A Small Helical Binder on the Helical Face of ClpS

The residue to notice on this surface is an asparagine. It sits in a target helix with a valine just before it and two methionines just after, a polar group in largely greasy surroundings, and a binder that covers the site has to satisfy it. The target is the ATP-dependent Clp protease adapter protein ClpS from Cyanophyceae, which helps deliver proteins to the Clp protease for degradation. The binder is a minibinder of 88 residues. The structures and the direction of every binding change described here were computed, and no experiment has confirmed them.

Target sequence: MGTSVIDKSSTSTVRKHAPRYKVLLHNDDFNPMEYVVQVLMQTIAGMTQPQAVNIMMETHNSGVGLVITCALEHAEFYAETLCNNGLTSTIEPDE
Starting binder sequence: SRERMRRAFERVVRRLARNARERGDEEELAQLERLAEPTFEYMVSLAERRGISVEEFERRLEEIERRLRRGEPPLDLGEAVVEFLRLQ

The two are predicted to dock like this:
């Protein structure tokens, strides 16, 4: 339940607010590249085709690509939805 | 041949990099360096599947390069791929 981690904010940091999570896509050999692009566009609010192509290429090249950074609840939903469509996705805190 | 396609693609990459430098966009420059080669391989594969000839591949990339020289989109490799697919 990490909603608002902190407001014990006597240390001022420029971006202190609810924690953010990275949604990561991992490379796989089973899905065509065009399908990966399609699922990204269908799943992530506001994702454009050029953005999806870049993420797909990064994932292919590096083994992992950053899909989006967002609040925990959205990150969980996105990763679950990507996985339900046959892709491999995880989340991790954005530090 | 494939070499002609690579030369046309590299001209687009060089122009994308030049424009990114003019904007001070260091992240785009790093992305271009990392992703240029895999993007070329992807575009060649797309061209083969869609029956796009070497001459048409070159022509589409030359048009994209001309737009980039005028300061027009595309702004990055993903946009360039999308525009390449849209041109006829």
């Amino acid at each position: 339940m990490g909603t608002s981690v902190i407001d014990k904010s006597s240390t001022s940091t420029v971006r202190k607010h609810a924690p953010r999570y990275k949604v990561l896509l991992h490379n796989d050999d089973f899905n065509p590249m065009e399908y990966v692009v399609q699922v990204l566009m269908q799943t992530i609010a506001g994702m454009t085709q050029p953005q999806a192509v870049n993420i797909m290429m990064e994932t292919h090249n590096s083994g992992v690509g950053l899909v989006i950074t967002c609040a925990l609840e959205h990150a969980e939903f996105y990763a679950e939805t990507l996985c339900n469509n046959g892709l491999t996705s995880t989340i991790e805190p954005d530090e | 041949s494939r070499e002609r396609m690579r030369r046309a693609f590299e001209r687009v990459v060089r122009r994308l990099a030049r424009n990114a430098r003019e904007r001070g966009d260091e992240e785009e420059l790093a992305q271009l360096e990392r992703l240029a080669e895999p993007t070329f391989e992807y575009m060649v594969s797309l061209a083969e599947r869609r029956g796009i000839s070497v001459e048409e591949f070159e022509r589409r990339l030359e048009e994209i390069e001309r737009r980039l020289r005028r300061g027009e989109p595309p702004l990055d490799l993903g946009e360039a791929v999308v525009e390449f697919l849209r041109l006829q």

The asparagine is Asn54 of the target. In the starting model, Asp76 in a binder loop hydrogen-bonded to it, and so did the backbone of Gly78, at the start of the binder's helix 4. Further along that helix, Glu79, Val81 and Val82 covered the target's Gln49, Pro50 and Val53. Helix 2 supplied the other half of the interface. There Arg34 and Arg49 formed salt bridges with the target's Glu58 and Glu34, and between them Leu35, Pro38, Tyr42 and Leu46 lay over a patch that included Met33, Met56, Met57 and Asn61. Each round below made one or two swaps in the parent, meaning the best design so far.

The first round combined Gln31Leu, in helix 2, with Leu77Trp, in helix 4. Both original residues only grazed the target's Asn54. Predicted binding was greatly reduced, and the parent was kept. The model gave no dependable placement for either new side chain. Tryptophan's bulk beside Asn54 may have been hard to fit, but the two swaps were not separated.

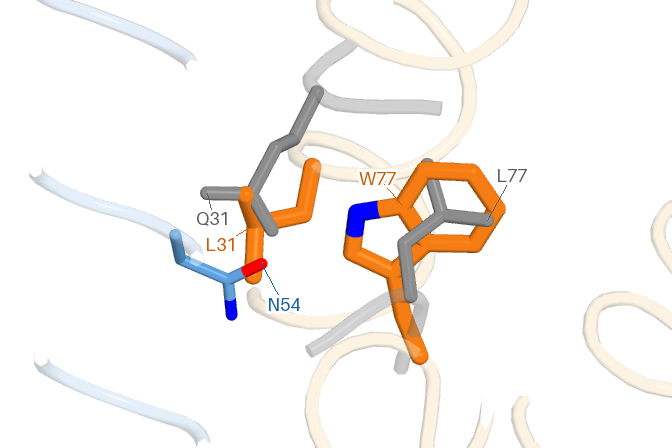
Leu77Trp and Gln31Leu near the target's Asn54, with the old side chains in gray, the new ones in orange and the target residue in blue. Each close-up shows one of several predicted models, with close polar atoms joined by dashes; only those that persist from model to model count as bonds in the text.

Next came Tyr42Met in helix 2. Tyr42 lay against the target's Met33, Met56 and Met57. Predicted affinity fell sharply, so the tyrosine stayed. No trustworthy pose emerged for the variant. Methionine is greasy too, so a nonpolar character alone seems not to be enough here, and the loss of the aromatic ring is a likely reason.

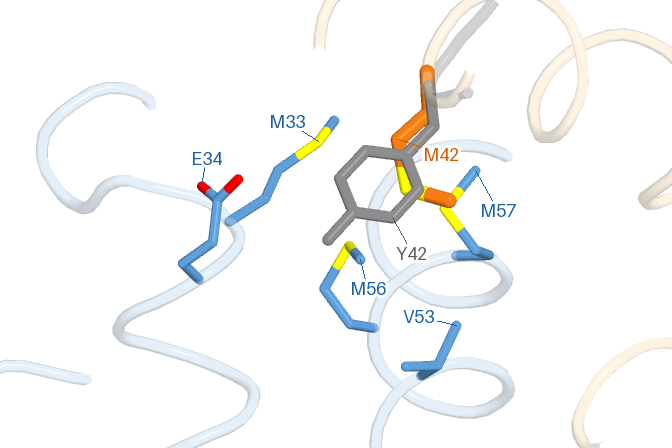
Tyr42Met laid onto the earlier design's pose, with the target's Met33, Glu34, Val53, Met56 and Met57.

The third round made a single swap in helix 4, Glu79Asp. Glu79 rested against the target's Pro50. The calculation strongly disfavored the change, and the parent was unchanged. The new contacts could not be read with confidence. Aspartate keeps the negative charge but is shorter, so reach toward Pro50 probably matters more than charge alone.

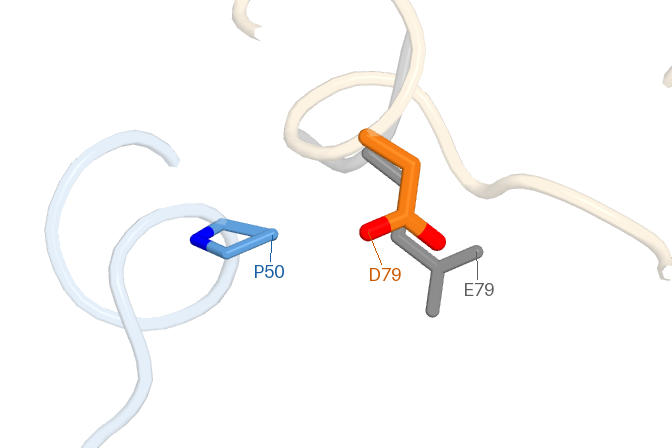
Glu79Asp beside the target's Pro50.

Asp76Ala and Leu77Lys were then tried together. Asp76, in the loop, hydrogen-bonded to the target's Asn54, which Leu77 touched only lightly. Predicted affinity was much lower, and neither swap was carried forward. The modelled interface was too uncertain to interpret. Alanine cannot replace the aspartate's side-chain hydrogen bond, which may explain part of the loss, though the lysine could have contributed.

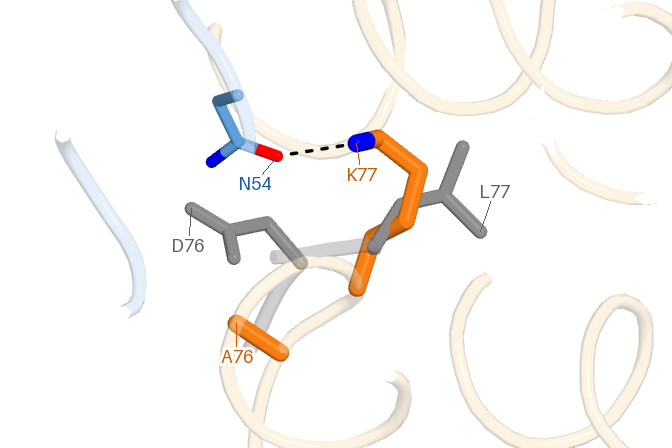
Leu77Lys and Asp76Ala near the target's Asn54.

Tyr42 was changed again, this time as Tyr42Glu. The tyrosine still covered Met33, Met56 and Met57 of the target. Once more predicted binding dropped by a wide margin, and the parent stood. The model offered no reliable contacts for the glutamate. A negative charge set among methionines is a poor match in polarity, which probably counted against it.

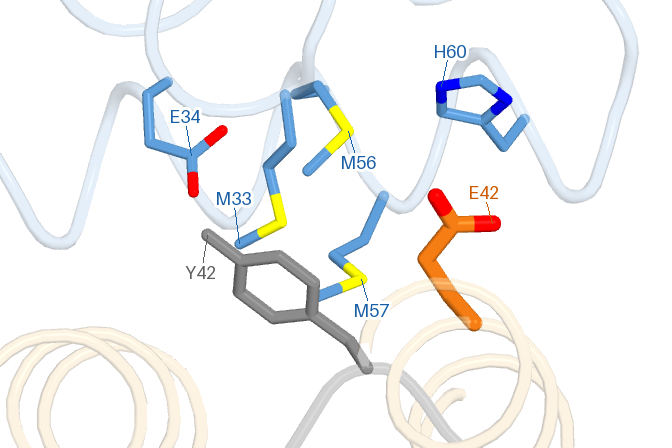
Tyr42Glu with the target's Met33, Glu34, Met56, Met57 and His60.

The sixth round was Pro38Val, in the middle of helix 2. Pro38 lay against the target's Asn61. Predicted binding was greatly improved, and the valine variant became the new parent. Val38 met both His60 and Asn61, and the backbone of the binder's Arg34 gained a hydrogen bond to Asn61. The wider contact of valine's nonpolar side chain is a plausible source of the gain.

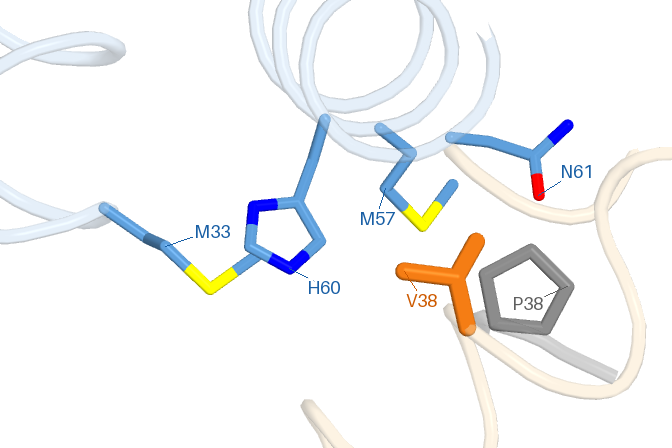
Pro38Val with the target's Met33, Met57, His60 and Asn61.

Leu77Phe and Ala80Val, both in helix 4, followed. Leu77 brushed the target's Asn54 and Met57, while Ala80 had no lasting contact with the target. Predicted affinity rose, and both swaps were carried forward. Phe77 touched the same two residues just as lightly, and Val80 still touched none. The listed contacts therefore do not explain the gain, nor do they show which swap produced it.

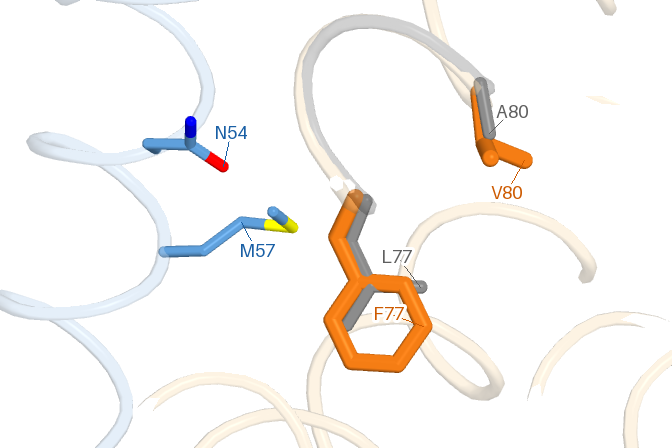
Leu77Phe and Ala80Val, with the target's Asn54 and Met57.

Two swaps in helix 2 came next, Glu37Asp and Val44Leu. Neither original residue held a steady contact with the target. The pair was favored by the calculation, and the design carrying both became the parent. The new residues made no direct contact either, but the binder's Tyr42 now also lay against the target's Val53. Any benefit must be indirect, and it cannot be assigned to one swap.

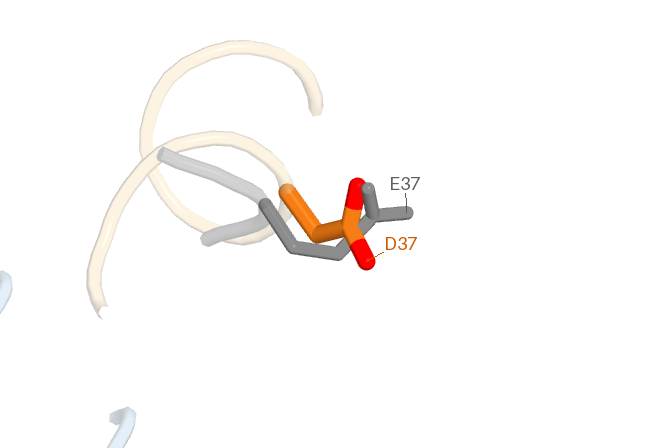
Glu37Asp, in a region where no target residue is close enough to be drawn.

Glu41Lys, also in helix 2, reversed a charge. Glu41 had no steady partner on the target. Predicted binding was essentially unchanged, so the parent kept its glutamate. Lys41 found no steady partner either. That suggests this position is too loosely engaged with the target for the sign of its charge to matter much.

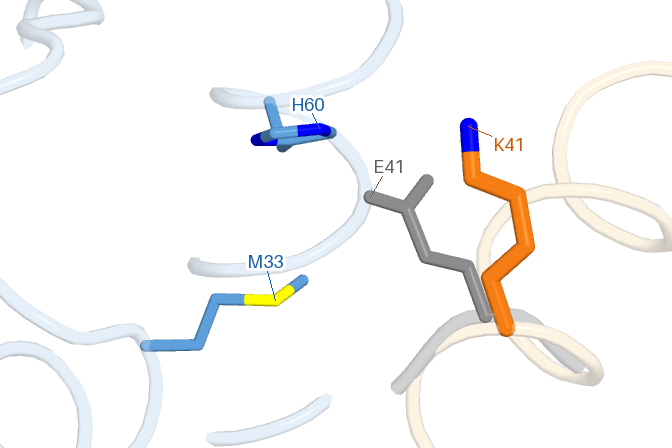
Glu41Lys, with the target's Met33 and His60.

In helix 4, Gly78Gln was paired with Val82Ser. The backbone of Gly78 hydrogen-bonded to the target's Asn54, and Val82 covered Gln49 and Pro50. Predicted affinity fell steeply, and neither swap was kept. No confident new arrangement came out of the model. Serine is smaller and more polar than valine and so less suited to covering Pro50, but the bulk of glutamine in place of glycine may be equally to blame.

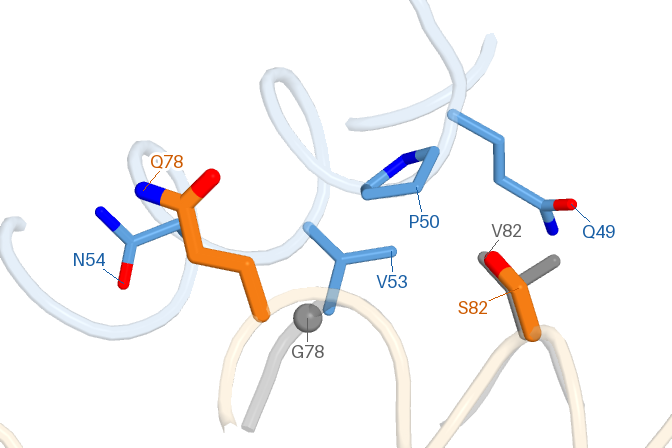
Gly78Gln and Val82Ser with the target's Gln49, Pro50, Val53 and Asn54.

Val38Pro and Val82Thr were tested together in the following round. Val38 by now touched Met57, His60 and Asn61 of the target, and Val82 still covered Gln49 and Pro50. The result was a large predicted loss, and the parent was retained. Pro38 met only Asn61, Thr82 met only Pro50, and Tyr42 lost Val53. The earlier round at position 38 makes the narrower reach of proline a likely contributor, although threonine's share is unknown.

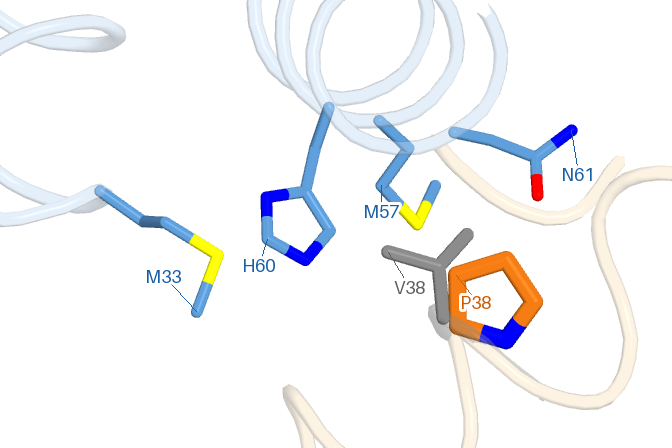
Val38Pro with the target's Met33, Met57, His60 and Asn61.

Leu35His, in helix 2, was joined by Val81Ala, in helix 4. Leu35 lay against the target's Glu58 and Asn61, and Val81 against Val53. Predicted binding was far weaker, so both original residues remained. His35 actually gained a hydrogen bond to Glu58 and contact with Met57, and Phe77 also pressed on Met57. But Ala81 only skimmed Val53, and Leu46 lost Glu34. Alanine's smaller side chain may account for some of the loss. The new hydrogen bond did not make up for it.

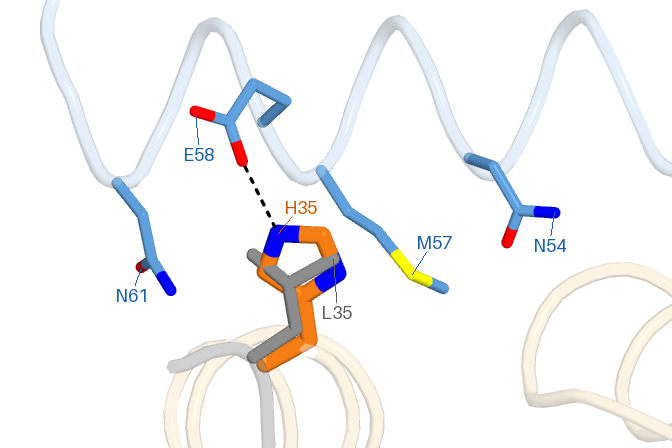
Leu35His with the target's Asn54, Met57, Glu58 and Asn61.

Position 41 returned as Glu41Tyr. The glutamate still had no steady contact with the target. The calculation saw no real difference, and the parent was left as it was. Tyr41 reached Met33 only faintly, which is probably too slight a contact to add much, despite the larger aromatic side chain.

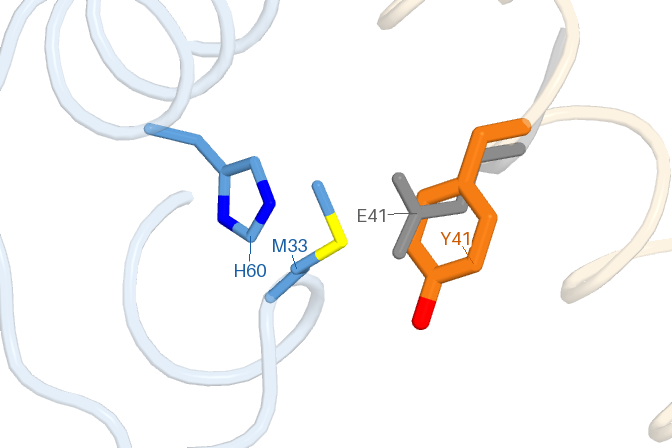
Glu41Tyr, with the target's Met33 and His60.

Glu41Leu was then combined with Asp76Tyr. Glu41 touched nothing steadily, whereas Asp76 hydrogen-bonded to the target's Asn54. Predicted affinity was drastically lower, and the parent was kept. The pose was too uncertain to reveal new contacts. Because two other swaps at position 41 had made little difference, suspicion falls on the loss of the small, charged aspartate, though leucine was never tested alone.

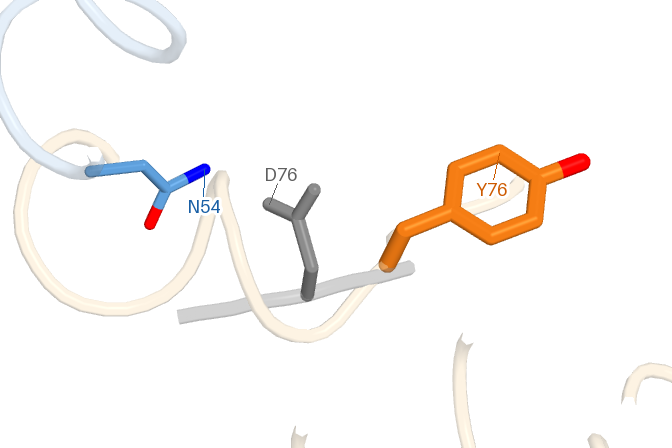
Asp76Tyr near the target's Asn54.

Another paired round, in helix 2, brought Leu35Thr and Tyr42Trp. Leu35 covered the target's Glu58 and Asn61, and Tyr42 lay among Met33, Glu34, Val53 and Met56. The pair was heavily disfavored by the calculation, and both original residues stayed. The model could not place the replacements securely. Tryptophan is aromatic but larger than tyrosine, so size may matter at position 42. Threonine, smaller and more polar than leucine, could also be responsible.

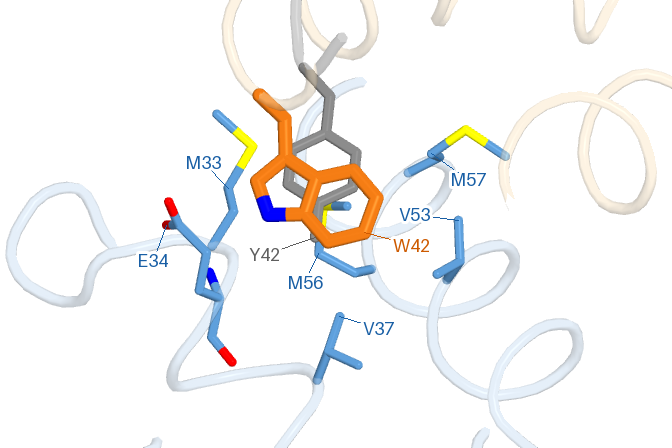
Tyr42Trp with the target's Met33, Glu34, Val37, Val53, Met56 and Met57.

Tyr42Asp tested the same position alone. The tyrosine held its contacts with Met33, Glu34, Val53 and Met56 of the target. Predicted binding was again severely reduced, leaving the parent in place. No firm contacts could be assigned to Asp42. A short, negatively charged side chain suits neither the methionines nor the nearby Glu34, which carries the same charge.

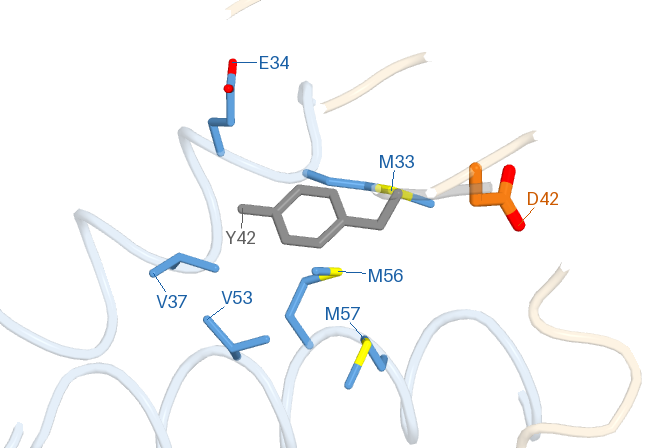
Tyr42Asp laid onto the earlier design's pose, with the target's Met33, Glu34, Val37, Val53, Met56 and Met57.

Toward the end of helix 4, Leu85Gly accompanied Arg86Tyr. Leu85 made slight contact with the target's Gln49, and Arg86 made no steady contact. Predicted affinity was lower, though the drop was not among the largest, and the parent was retained. Tyr86 hydrogen-bonded to Gln49 and lay against it, but Gly85 lost its touch. Elsewhere, Tyr42 lost Glu34 and Val53, and Leu46 lost Glu34. Those losses may outweigh the local gain.

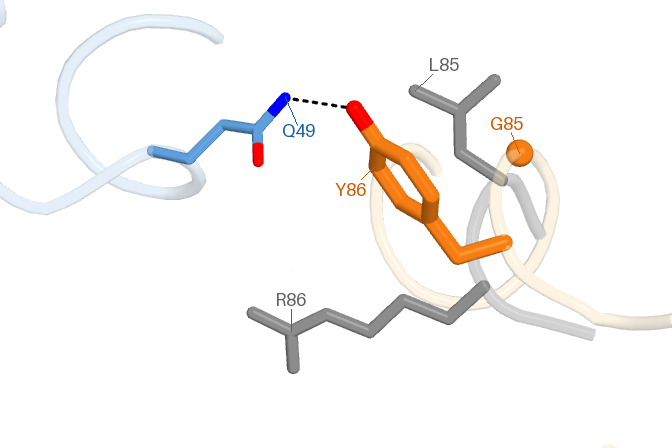
Arg86Tyr and Leu85Gly, with the target's Gln49.

Phe77Leu and Val81Glu, both in helix 4, made up the last round. Phe77 lightly touched the target's Asn54 and Met57, and Val81 lay against Val53. Predicted binding was greatly reduced, and neither swap was adopted. The variant had no dependable pose. Putting a charge against nonpolar Val53 is a likely problem, but the return to leucine at position 77 may also have cost something.

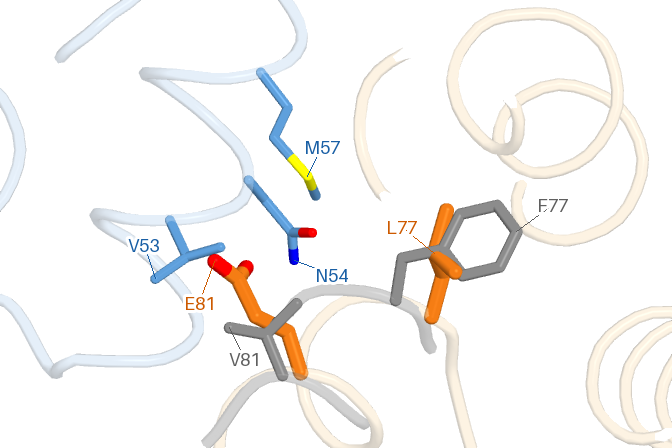
Val81Glu and Phe77Leu laid onto the earlier design's pose, with the target's Val53, Asn54 and Met57.

The overall best was therefore the parent that emerged from the eighth round, carrying Glu37Asp, Pro38Val, Val44Leu, Leu77Phe and Ala80Val. Its predicted binding was far better than that of the starting design, and its modelled interface was confident.

Final binder sequence: SRERMRRAFERVVRRLARNARERGDEEELAQLERLADVTFEYMLSLAERRGISVEEFERRLEEIERRLRRGEPPLDFGEVVVEFLRLQ

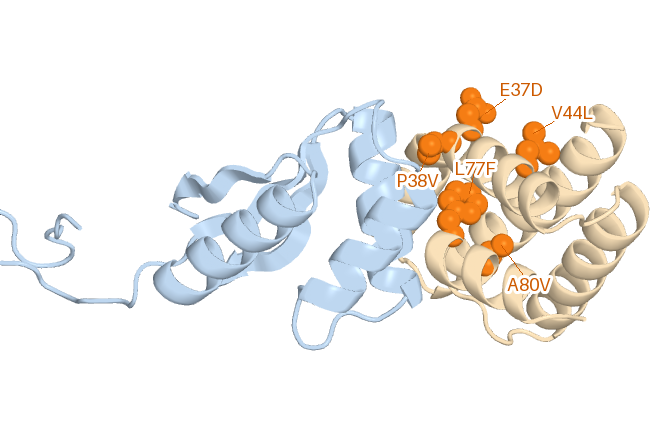
The whole final complex, with the target in pale blue, the binder in pale orange and the side chains that differ from the start as orange spheres.

What this target wants, as far as the predictions show, is a two-helix grip with a few exacting positions. In helix 2, they favor tyrosine at 42, against Met33, Glu34, Val53 and Met56. Methionine, glutamate and aspartate each failed there alone, and tryptophan failed in a pair. Valine is preferred to proline at 38, where it meets Met57, His60 and Asn61. Leucine at 35 is worth keeping, though its replacements were tested only alongside other swaps. Arg34 and Arg49 pair with the acidic Glu58 and Glu34, and Leu46 also lies against Glu34. None of these three was varied, so their value is inferred from contacts alone.

Around Asn54, the predictions favor keeping Asp76 and the backbone hydrogen bond of Gly78, although both were changed only in pairs. Glutamate at 79 is better supported, since shortening it to aspartate was costly by itself. Valines at 81 and 82 suit Val53, Gln49 and Pro50, and smaller or more polar replacements belonged to losing pairs. Phenylalanine at 77 was part of a winning pair, but its own share is unproven. Position 41 tolerated lysine and tyrosine and looks free for other needs. Above all, the predictions advise against putting negative charge among the methionines, and against trading established contacts for a single new hydrogen bond at the edge.